User: The target is a C4-type zinc ribbon domain-containing protein from Collinsella: MAFLSGRGDSMTPAAILMKMQELDLALDRDEQTLRELPALKELARKRAAYQKLKSEEARLLGVRKDLEAEIEDLVAEQKATEDEVTITQEDAQRLKDYREVQALEVELSDLAKKLDKIAFSLNDKRRALAEARERETKVSQYTQKFEESLIAEAQATKEAATEVQERVASARREREACAANIDEGLLQRYTASVRAHHGIGVEVLHGDTPSVCRMKLTEASLDDLVREGDIATCPYCGRLLLREEPERA

The starting design is a 65-residue minibinder: RRRRERRRRRRRRRRRADAEEAASTPRSKRLNALLDYIFFPHDYNDGDGSSASREKVLERMAAMA

Backbone model:
């Protein structure tokens, strides 16, 4: 199996260890990002606020519809009362008995009072309807802007989470391939070193100084490392110490 | 008088239906789907729809509120 070979050669064990550490550190960062998804609390608060806005919008719609129905009922009553006036006036014109005419004149007076009450109620309801429509429009416009903003924030959050999840899956596959291509004993040393050193278990010797612990080695210690081979143990911190920067793939 | 009560009942039913329609706008549906996807990822990512996973997401949402 030569899946990691770029030139027909396998990666060296040192290069694999550096790659595994890079992958493990990237996985730790990305997995923490997913656990603490930064916008999640804010989206939850905004969703609650959005539900309140939708509830108020629905309430105002109901208020408007009730007023419209009340006005419709009053207009129908007005028309019916006006028709009664017409009929009563025509009857009064045909009658010659003054007592009968006088009774219809009382009826006309009562109908006129009824029309005055209806006109007053219509004026009040139409004013209330205008106010309800204005409030409904303002809340609806605000709710629409809130929706558009929240959709944009939710879409960005969805895209960020998906991107991070894809990176994690890719990094896990690469790490598994790396682990399959080194000796089991070396993998155990790497794992132990990472555990002992809080995730950074591999360092590179730059001149006489390891790259992570940064404790300058004595000449005697440098000579001892040559005998340990390409992958040694740092005498100060105990990390895996690569004597040379590995070739990147 | 009975006709008045029937008119009031019809108006209340229409008001509820209109409110439900307003809550179901295309933008509202898209927003709720996006938020459900973010808060309940198992329904969209693995197709599993696990009850345990959904309960965990619901608990997290309740803790945030």
């Amino acid at each position: 199996m030569a899946f990691l070979s770029g030139r027909g050669d396998s990666m060296t064990p040192a290069a694999i260890l550096m790659k595994m550490q890079e992958l493990d550190l990237a996985l730790d960062r990305d997995e923490q990002t997913l656990r603490e998804l930064p916008a999640l609390k804010e989206l939850a608060r905004k969703r609650a606020a959005y539900q309140k806005l939708k509830s108020e919008e629905a309430r105002l719609l109901g208020v408007r519809k009730d007023l419209e129905a009340e006005i419709e009922d009053l207009v129908a009553e007005q028309k019916a009362t006006e028709d009664e006036v017409t009929i009563t006036q025509e009857d009064a014109q045909r009658l010659k008995d003054y007592r009968e005419v006088q009774a219809l004149e009382v009826e006309l007076s009562d109908l006129a009072k009824k029309l005055d009450k209806i006109a007053f109620s219509l004026n009040d309801k139409r004013r209330a309807l205008a106010e309800a429509r204005e409030r409904e429009t303002k809340v609806s416009q605000y709710t629409q802007k809130f929706e558009e903003s929240l959709i944009a924030e939710a879409q960005a959050t969805k895209e960020a989470a998906t991107e991070v999840q894809e990176r994690v899956a890719s990094a896990r596959r690469e790490r598994e391939a790396c682990a399959a291509n080194i000796d089991e004993g070396l993998l155990q040393r790497y794992t132990a070193s990472v555990r002992a050193h809080h995730g950074i278990g591999v360092e590179v010797l730059h001149g006489d100084t390891p790259s992570v612990c940064r404790m300058k080695l004595t000449e005697a210690s440098l000579d001892d490392l040559v005998r340990e081979g390409d992958i040694a143990t740092c005498p100060y911190c105990g990390r895996l110490l690569l004597r040379e920067e590995p070739e990147r793939a | 008088r009975r006709r008045r009560e029937r008119r009031r009942r019809r108006r209340r039913r229409r008001r509820r239906a209109d409110a439900e329609e307003a809550a179901s706008t295309p933008r509202s549906k898209r927003l709720n789907a996006l938020l459900d996807y973010i808060f309940f990822p198992h329904d969209y990512n693995d197709g599993d729809g696990s009850s345990a996973s959904r309960e965990k997401v619901l608990e997290r949402m309740a803790a945030m509120a």

Where does it sit on the target?

Reply: Along a helical surface. On binder helix 3, L31, L34, L35, I38 and F39 cover a patch that includes target L43, R47, Y50, I151 and A154. Nearer the binder's N-terminus, charged residues pair with target K65, D66 and D73. Every structure and outcome here is a computed prediction, not a laboratory measurement.

User: Is the variant with R30Q and L34A predicted to bind less or more avidly than the start?

Reply: Less avidly, so the start remains the working design. In helix 3, binder L34 rests against target A154, Q155 and K158, while R30 only grazes the target. The variant cannot be placed reliably. Alanine may leave a gap where leucine packed, but the two edits are not separated.

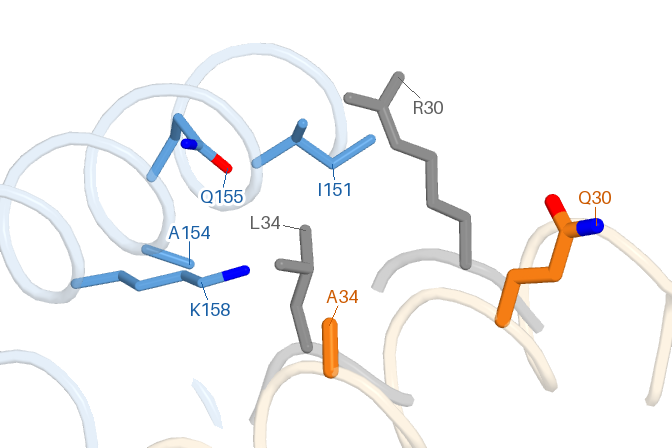
Binder edits L34A and R30Q, old side chains gray and new ones orange, with target I151, A154, Q155 and K158 in blue. In every panel, a dashed line is a polar contact in that particular model; the text counts only contacts that most of the models share.

User: With R7E, A23L and I38L, is predicted binding tightened or loosened?

Reply: Tightened, by the look of it, and all three carry forward. In helix 2, binder A23 hardly reaches target K54, whereas L23 makes a backbone hydrogen bond to it and packs against target E57 and A58. Binder E7 gives up arginine's salt bridge to target D73, and L38 keeps target A154, T157 and K158 but loses L43. The added nonpolar surface on helix 2 may outweigh those losses.

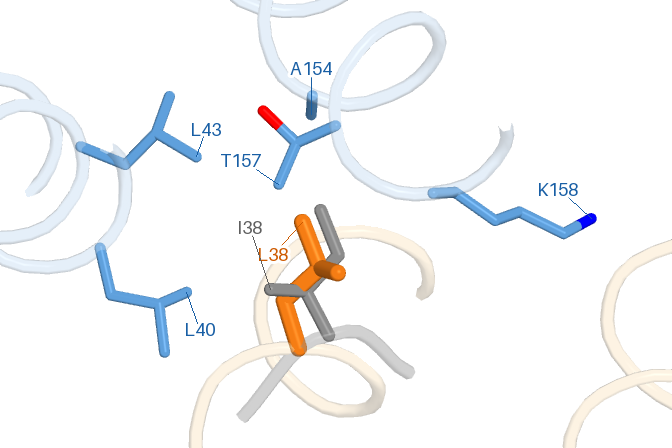
Binder edit I38L with target L40, L43, A154, T157 and K158.

User: Is the binder expected to be worse after R15Q?

Reply: No, predicted binding is about the same, and the edit is not kept. Binder loop residue R15 lies against target K65 and pairs with D66, while glutamine only brushes the surface. Either that salt bridge matters little, or new contacts, such as binder S28's hydrogen bond to target Y50, compensate.

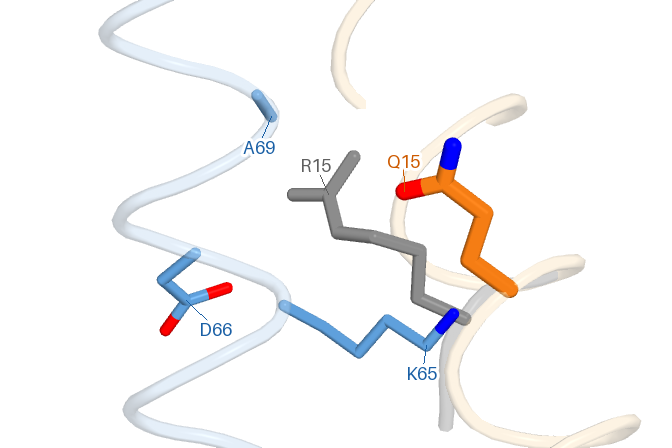
Binder edit R15Q with target K65, D66 and A69.

User: Explain briefly how L23E, L31W, R54Y and L58R change predicted binding.

Reply: They erode it severely in the prediction and are dropped. No dependable pose emerges. Binder L31 nestles among target Y50, L150 and I151, where tryptophan may be too large, and E23 would bring a negative charge near target E57. Binder R54 and L58, in helix 4, have no stable target contacts to lose.

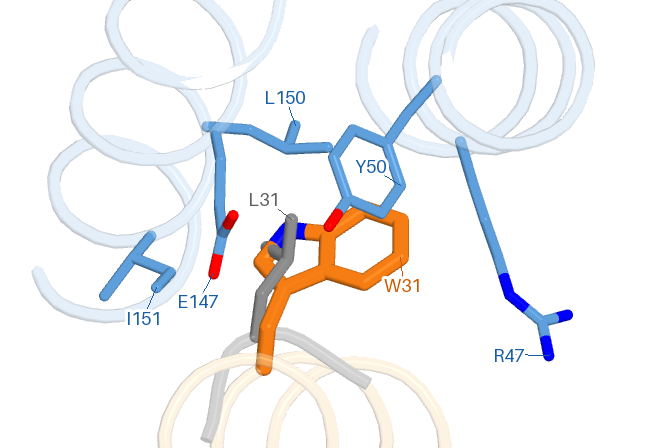
Binder edit L31W with target R47, Y50, E147, L150 and I151.

User: Does the variant with R8Y, R15Y, A19F and S28A bind less or more avidly in the prediction?

Reply: More avidly, as modelled, and it becomes the working design. The pose shifts. Binder Y8 trades a salt bridge with target D73 for packing against A58. Binder Y15 replaces the charge pair to target D66 with packing and hydrogen bonds to D66 and the K65 backbone. Binder F19 covers target A58, L61 and G62, where alanine reached only L61, and binder A28 loses a backbone hydrogen bond to target E147. Small alanine and glycine residues plausibly leave room for aromatic rings, though no single edit can be credited.

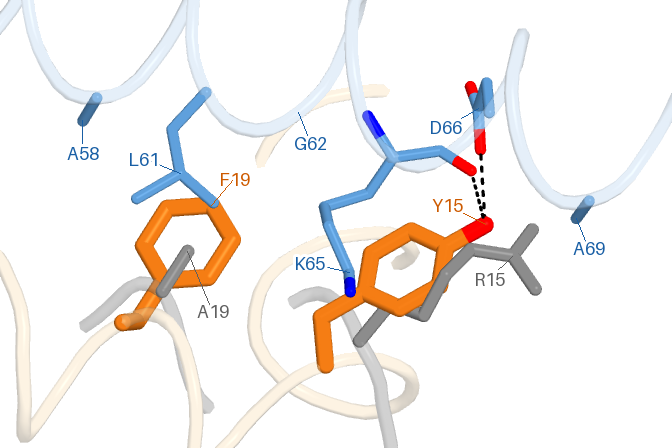
Binder edits R15Y and A19F with target A58, L61, G62, K65, D66 and A69.

User: Does A22V tighten or loosen modelled binding?

Reply: It is predicted to tighten it, and the edit stays. In helix 2, alanine just skims target L61. Valine packs against target E57 and L61, and its backbone hydrogen-bonds to K54. Its two extra methyl groups probably fill space that alanine leaves empty.

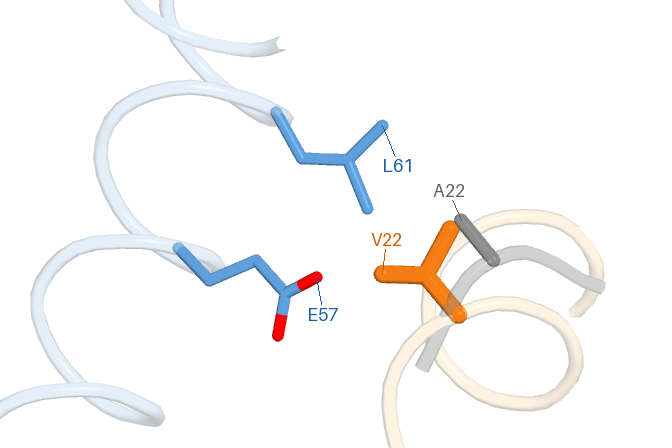
Binder edit A22V with target E57 and L61.

User: Do Y8L, R30L, D36W and M64K make a worse predicted binder than the working design?

Reply: Yes, it is expected to bind worse, so none is kept. Binder L30 gains packing against target I151, but L8 loses tyrosine's contact with target A58, and W36 forfeits the salt bridge to target R47. Binder K64 makes no lasting contact. The losses seem to outweigh the gain.

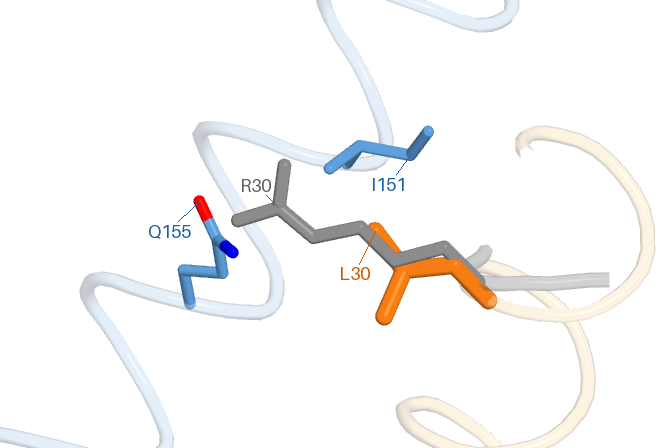
Binder edit R30L with target I151 and Q155.

User: How do R10F, Y15L, V22W and L35I change computed binding?

Reply: Predicted binding erodes sharply, and the working design stands. With no trustworthy pose, only the old contacts offer clues. Binder R10 and Y15 both make polar bonds to target D66, which phenylalanine and leucine side chains cannot. Binder W22 may crowd target E57 and L61, and I35 may fit target R47 less well than leucine.

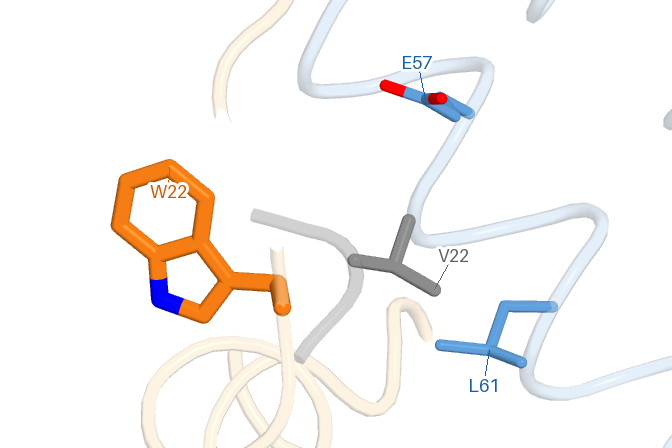
Binder edit V22W with target E57 and L61, the variant overlaid on the earlier design's pose.

User: Should the M61L variant bind less or more avidly?

Reply: About equally, by prediction, and it is not adopted. In binder helix 4, leucine reaches target K158, where methionine has no stable contact. Binder Y8 meanwhile loses target A58, which may cancel the gain.

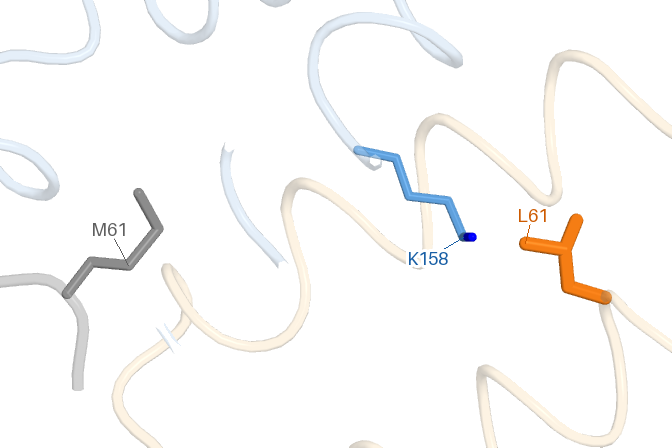
Binder edit M61L with target K158, the old binder overlaid on the new pose.

User: With M64L, is predicted binding tightened or loosened?

Reply: Seemingly neither, so methionine stays. This helix 4 residue only grazes target R35, and leucine finds no steady partner, so the interface changes little.

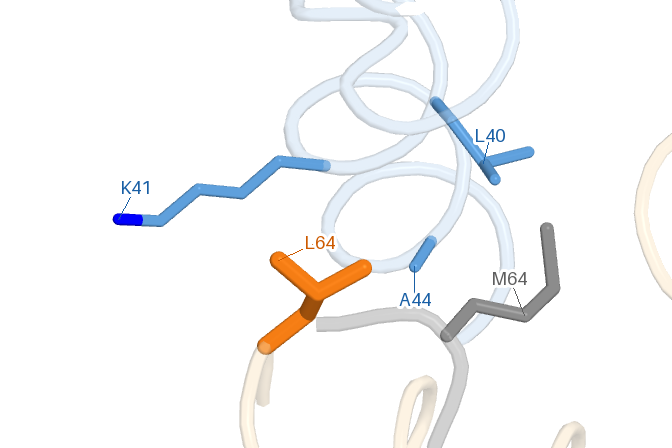
Binder edit M64L with target L40, K41 and A44, the old binder overlaid on the new pose.

User: Is the binder expected to be worse after L23I, L31H and L34F?

Reply: Yes, far worse in the prediction, and all three are discarded. Binder L23 lies against target K54 and A58, L31 against target Y50, E147, L150 and I151, and L34 against target I151 and A154. The variant has no reliable placement. Histidine may be too polar for that largely hydrophobic pocket, while the other edits could disturb the fit through branching or bulk.

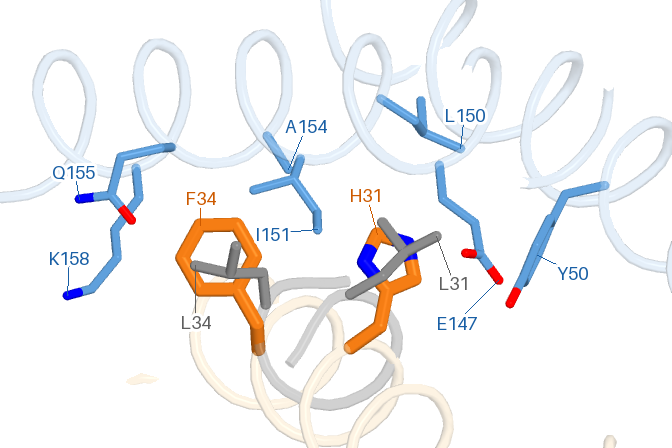
Binder edits L31H and L34F with target Y50, E147, L150, I151, A154, Q155 and K158, the variant overlaid on the earlier design's pose.

User: Explain what R14K and M64L do to modelled binding.

Reply: They boost predicted binding, and both join the working design. In helix 1, binder K14 only brushes target D66, much as arginine does, and L64 still lacks a steady contact. Elsewhere, binder Y8 gains target R59 and binder D18 gains target L61. Since M64L alone is neutral, R14K or the pairing seems responsible, but their own contacts do not explain why.

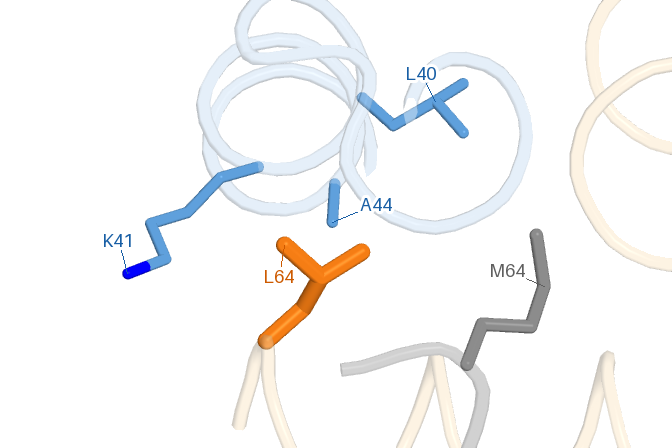
Binder edit M64L with target L40, K41 and A44, the old binder superimposed on the new pose.

User: Is the variant with R4E and T25S predicted to bind less or more avidly?

Reply: About equally, and neither is kept. Binder position 4 has no stable target contact with either charge, and in the loop, S25 skims target K54 and E147 just as threonine does.

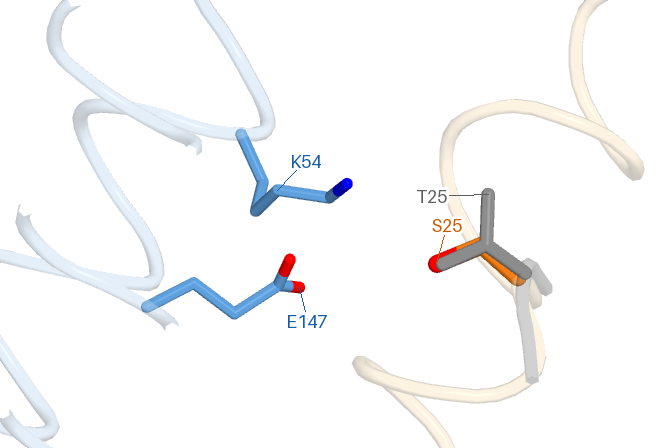
Binder edit T25S with target K54 and E147.

User: Does S24N tighten or loosen computed binding?

Reply: Neither, it appears, so serine stays. Neither side chain engages the target steadily from this binder loop position.

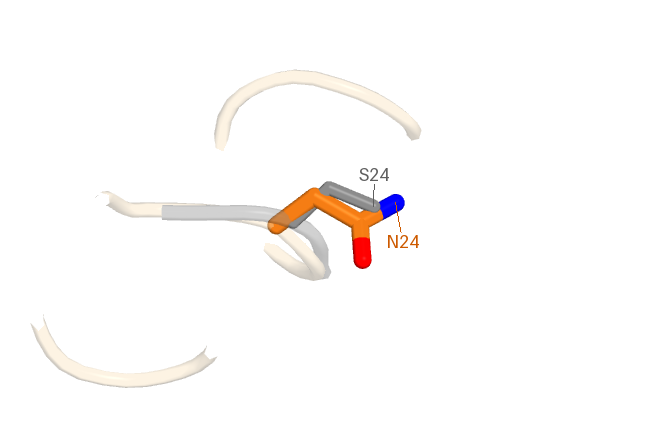
Binder edit S24N, with no target residue near enough to draw.

User: Does L35N make a worse predicted binder?

Reply: Yes, much worse as modelled, so leucine is retained. In helix 3, binder L35 packs against target L43 and R47, and with asparagine no credible pose is found. The two are similar in size, so the likely cost is putting a polar amide where hydrophobic packing is needed.

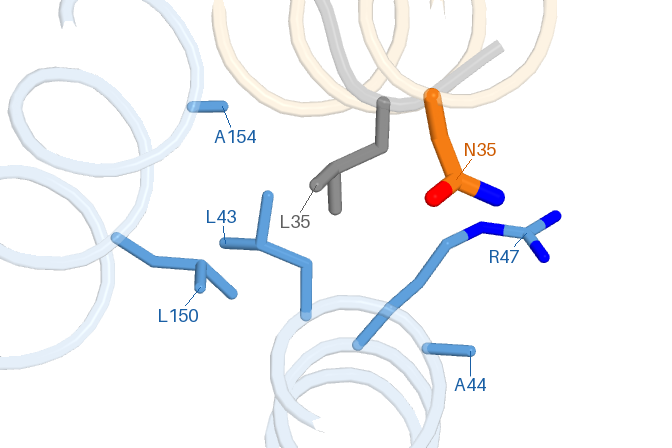
Binder edit L35N with target L43, A44, R47, L150 and A154.

User: How do V22I, S51G and A63I change predicted binding?

Reply: They leave it about as is and are not carried forward. Binder I22 repeats valine's contacts with target K54, E57 and L61, suggesting room for an extra carbon but little use for it. Binder positions 51 and 63, in helix 4, make no lasting contact before or after.

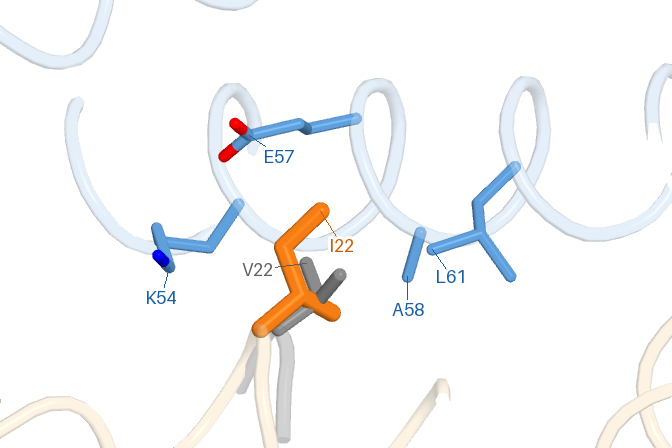
Binder edit V22I with target K54, E57, A58 and L61.

User: Should the variant with Y15R and D36I bind less or more avidly?

Reply: Far less avidly, by prediction, and both are rejected. Binder R15 loses tyrosine's packing and hydrogen bonds with target K65 and D66, and I36 cannot pair with target R47. Binder Y8 also comes away from target A58 and R59. Weakening two separate parts of the interface together may explain the size of the drop.

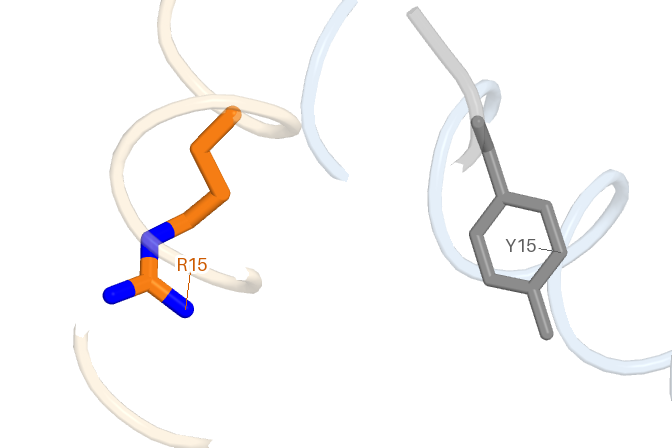
Binder edit Y15R, the old binder overlaid on the new pose, with no target residue near enough to draw.

User: Which design is best overall?

Reply: The working design reached with R14K and M64L: RRRREREYRRRRRKYRADFEEVLSTPRAKRLNALLDYLFFPHDYNDGDGSSASREKVLERMAALA

It also carries R7E, R8Y, R15Y, A19F, A22V, A23L, S28A and I38L. It is predicted to bind far better than the start, with moderate confidence in the interface.

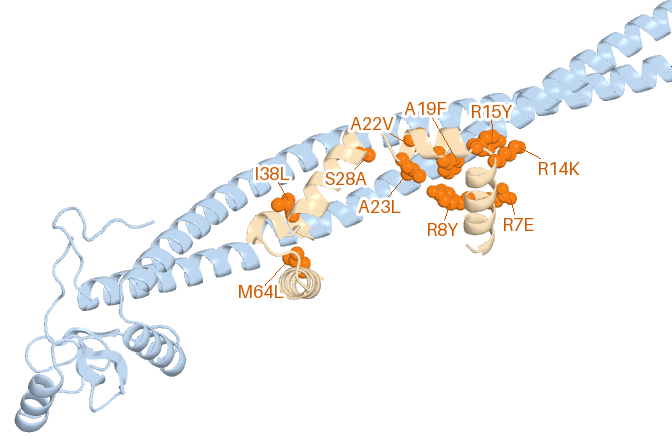
The whole final complex, target pale blue and binder pale orange, with side chains that differ from the start as orange spheres.

User: What does this target want from a binder?

Reply: The predictions favor two hydrophobic faces. On binder helix 3, leucines at 31, 34, 35 and 38, with F39, cover the patch around target L43, Y50, I151 and A154. On binder helix 2, F19, L23 and valine or isoleucine at 22 cover the stretch from target K54 to G62. Single edits support binder V22 and L35 most directly.

Around these faces, the favored design has tyrosines at 8 and 15, with binder R10, R11 and Y15 engaging target D66. Binder D18, R27 and D36 pair with target K65, E147 and R47, respectively.

The predictions argue against polar asparagine at binder position 35. Less certainly, because those edits come in groups, they disfavor tryptophan at 22, changing the leucines at 23, 31 or 34, and giving up Y15 or D36.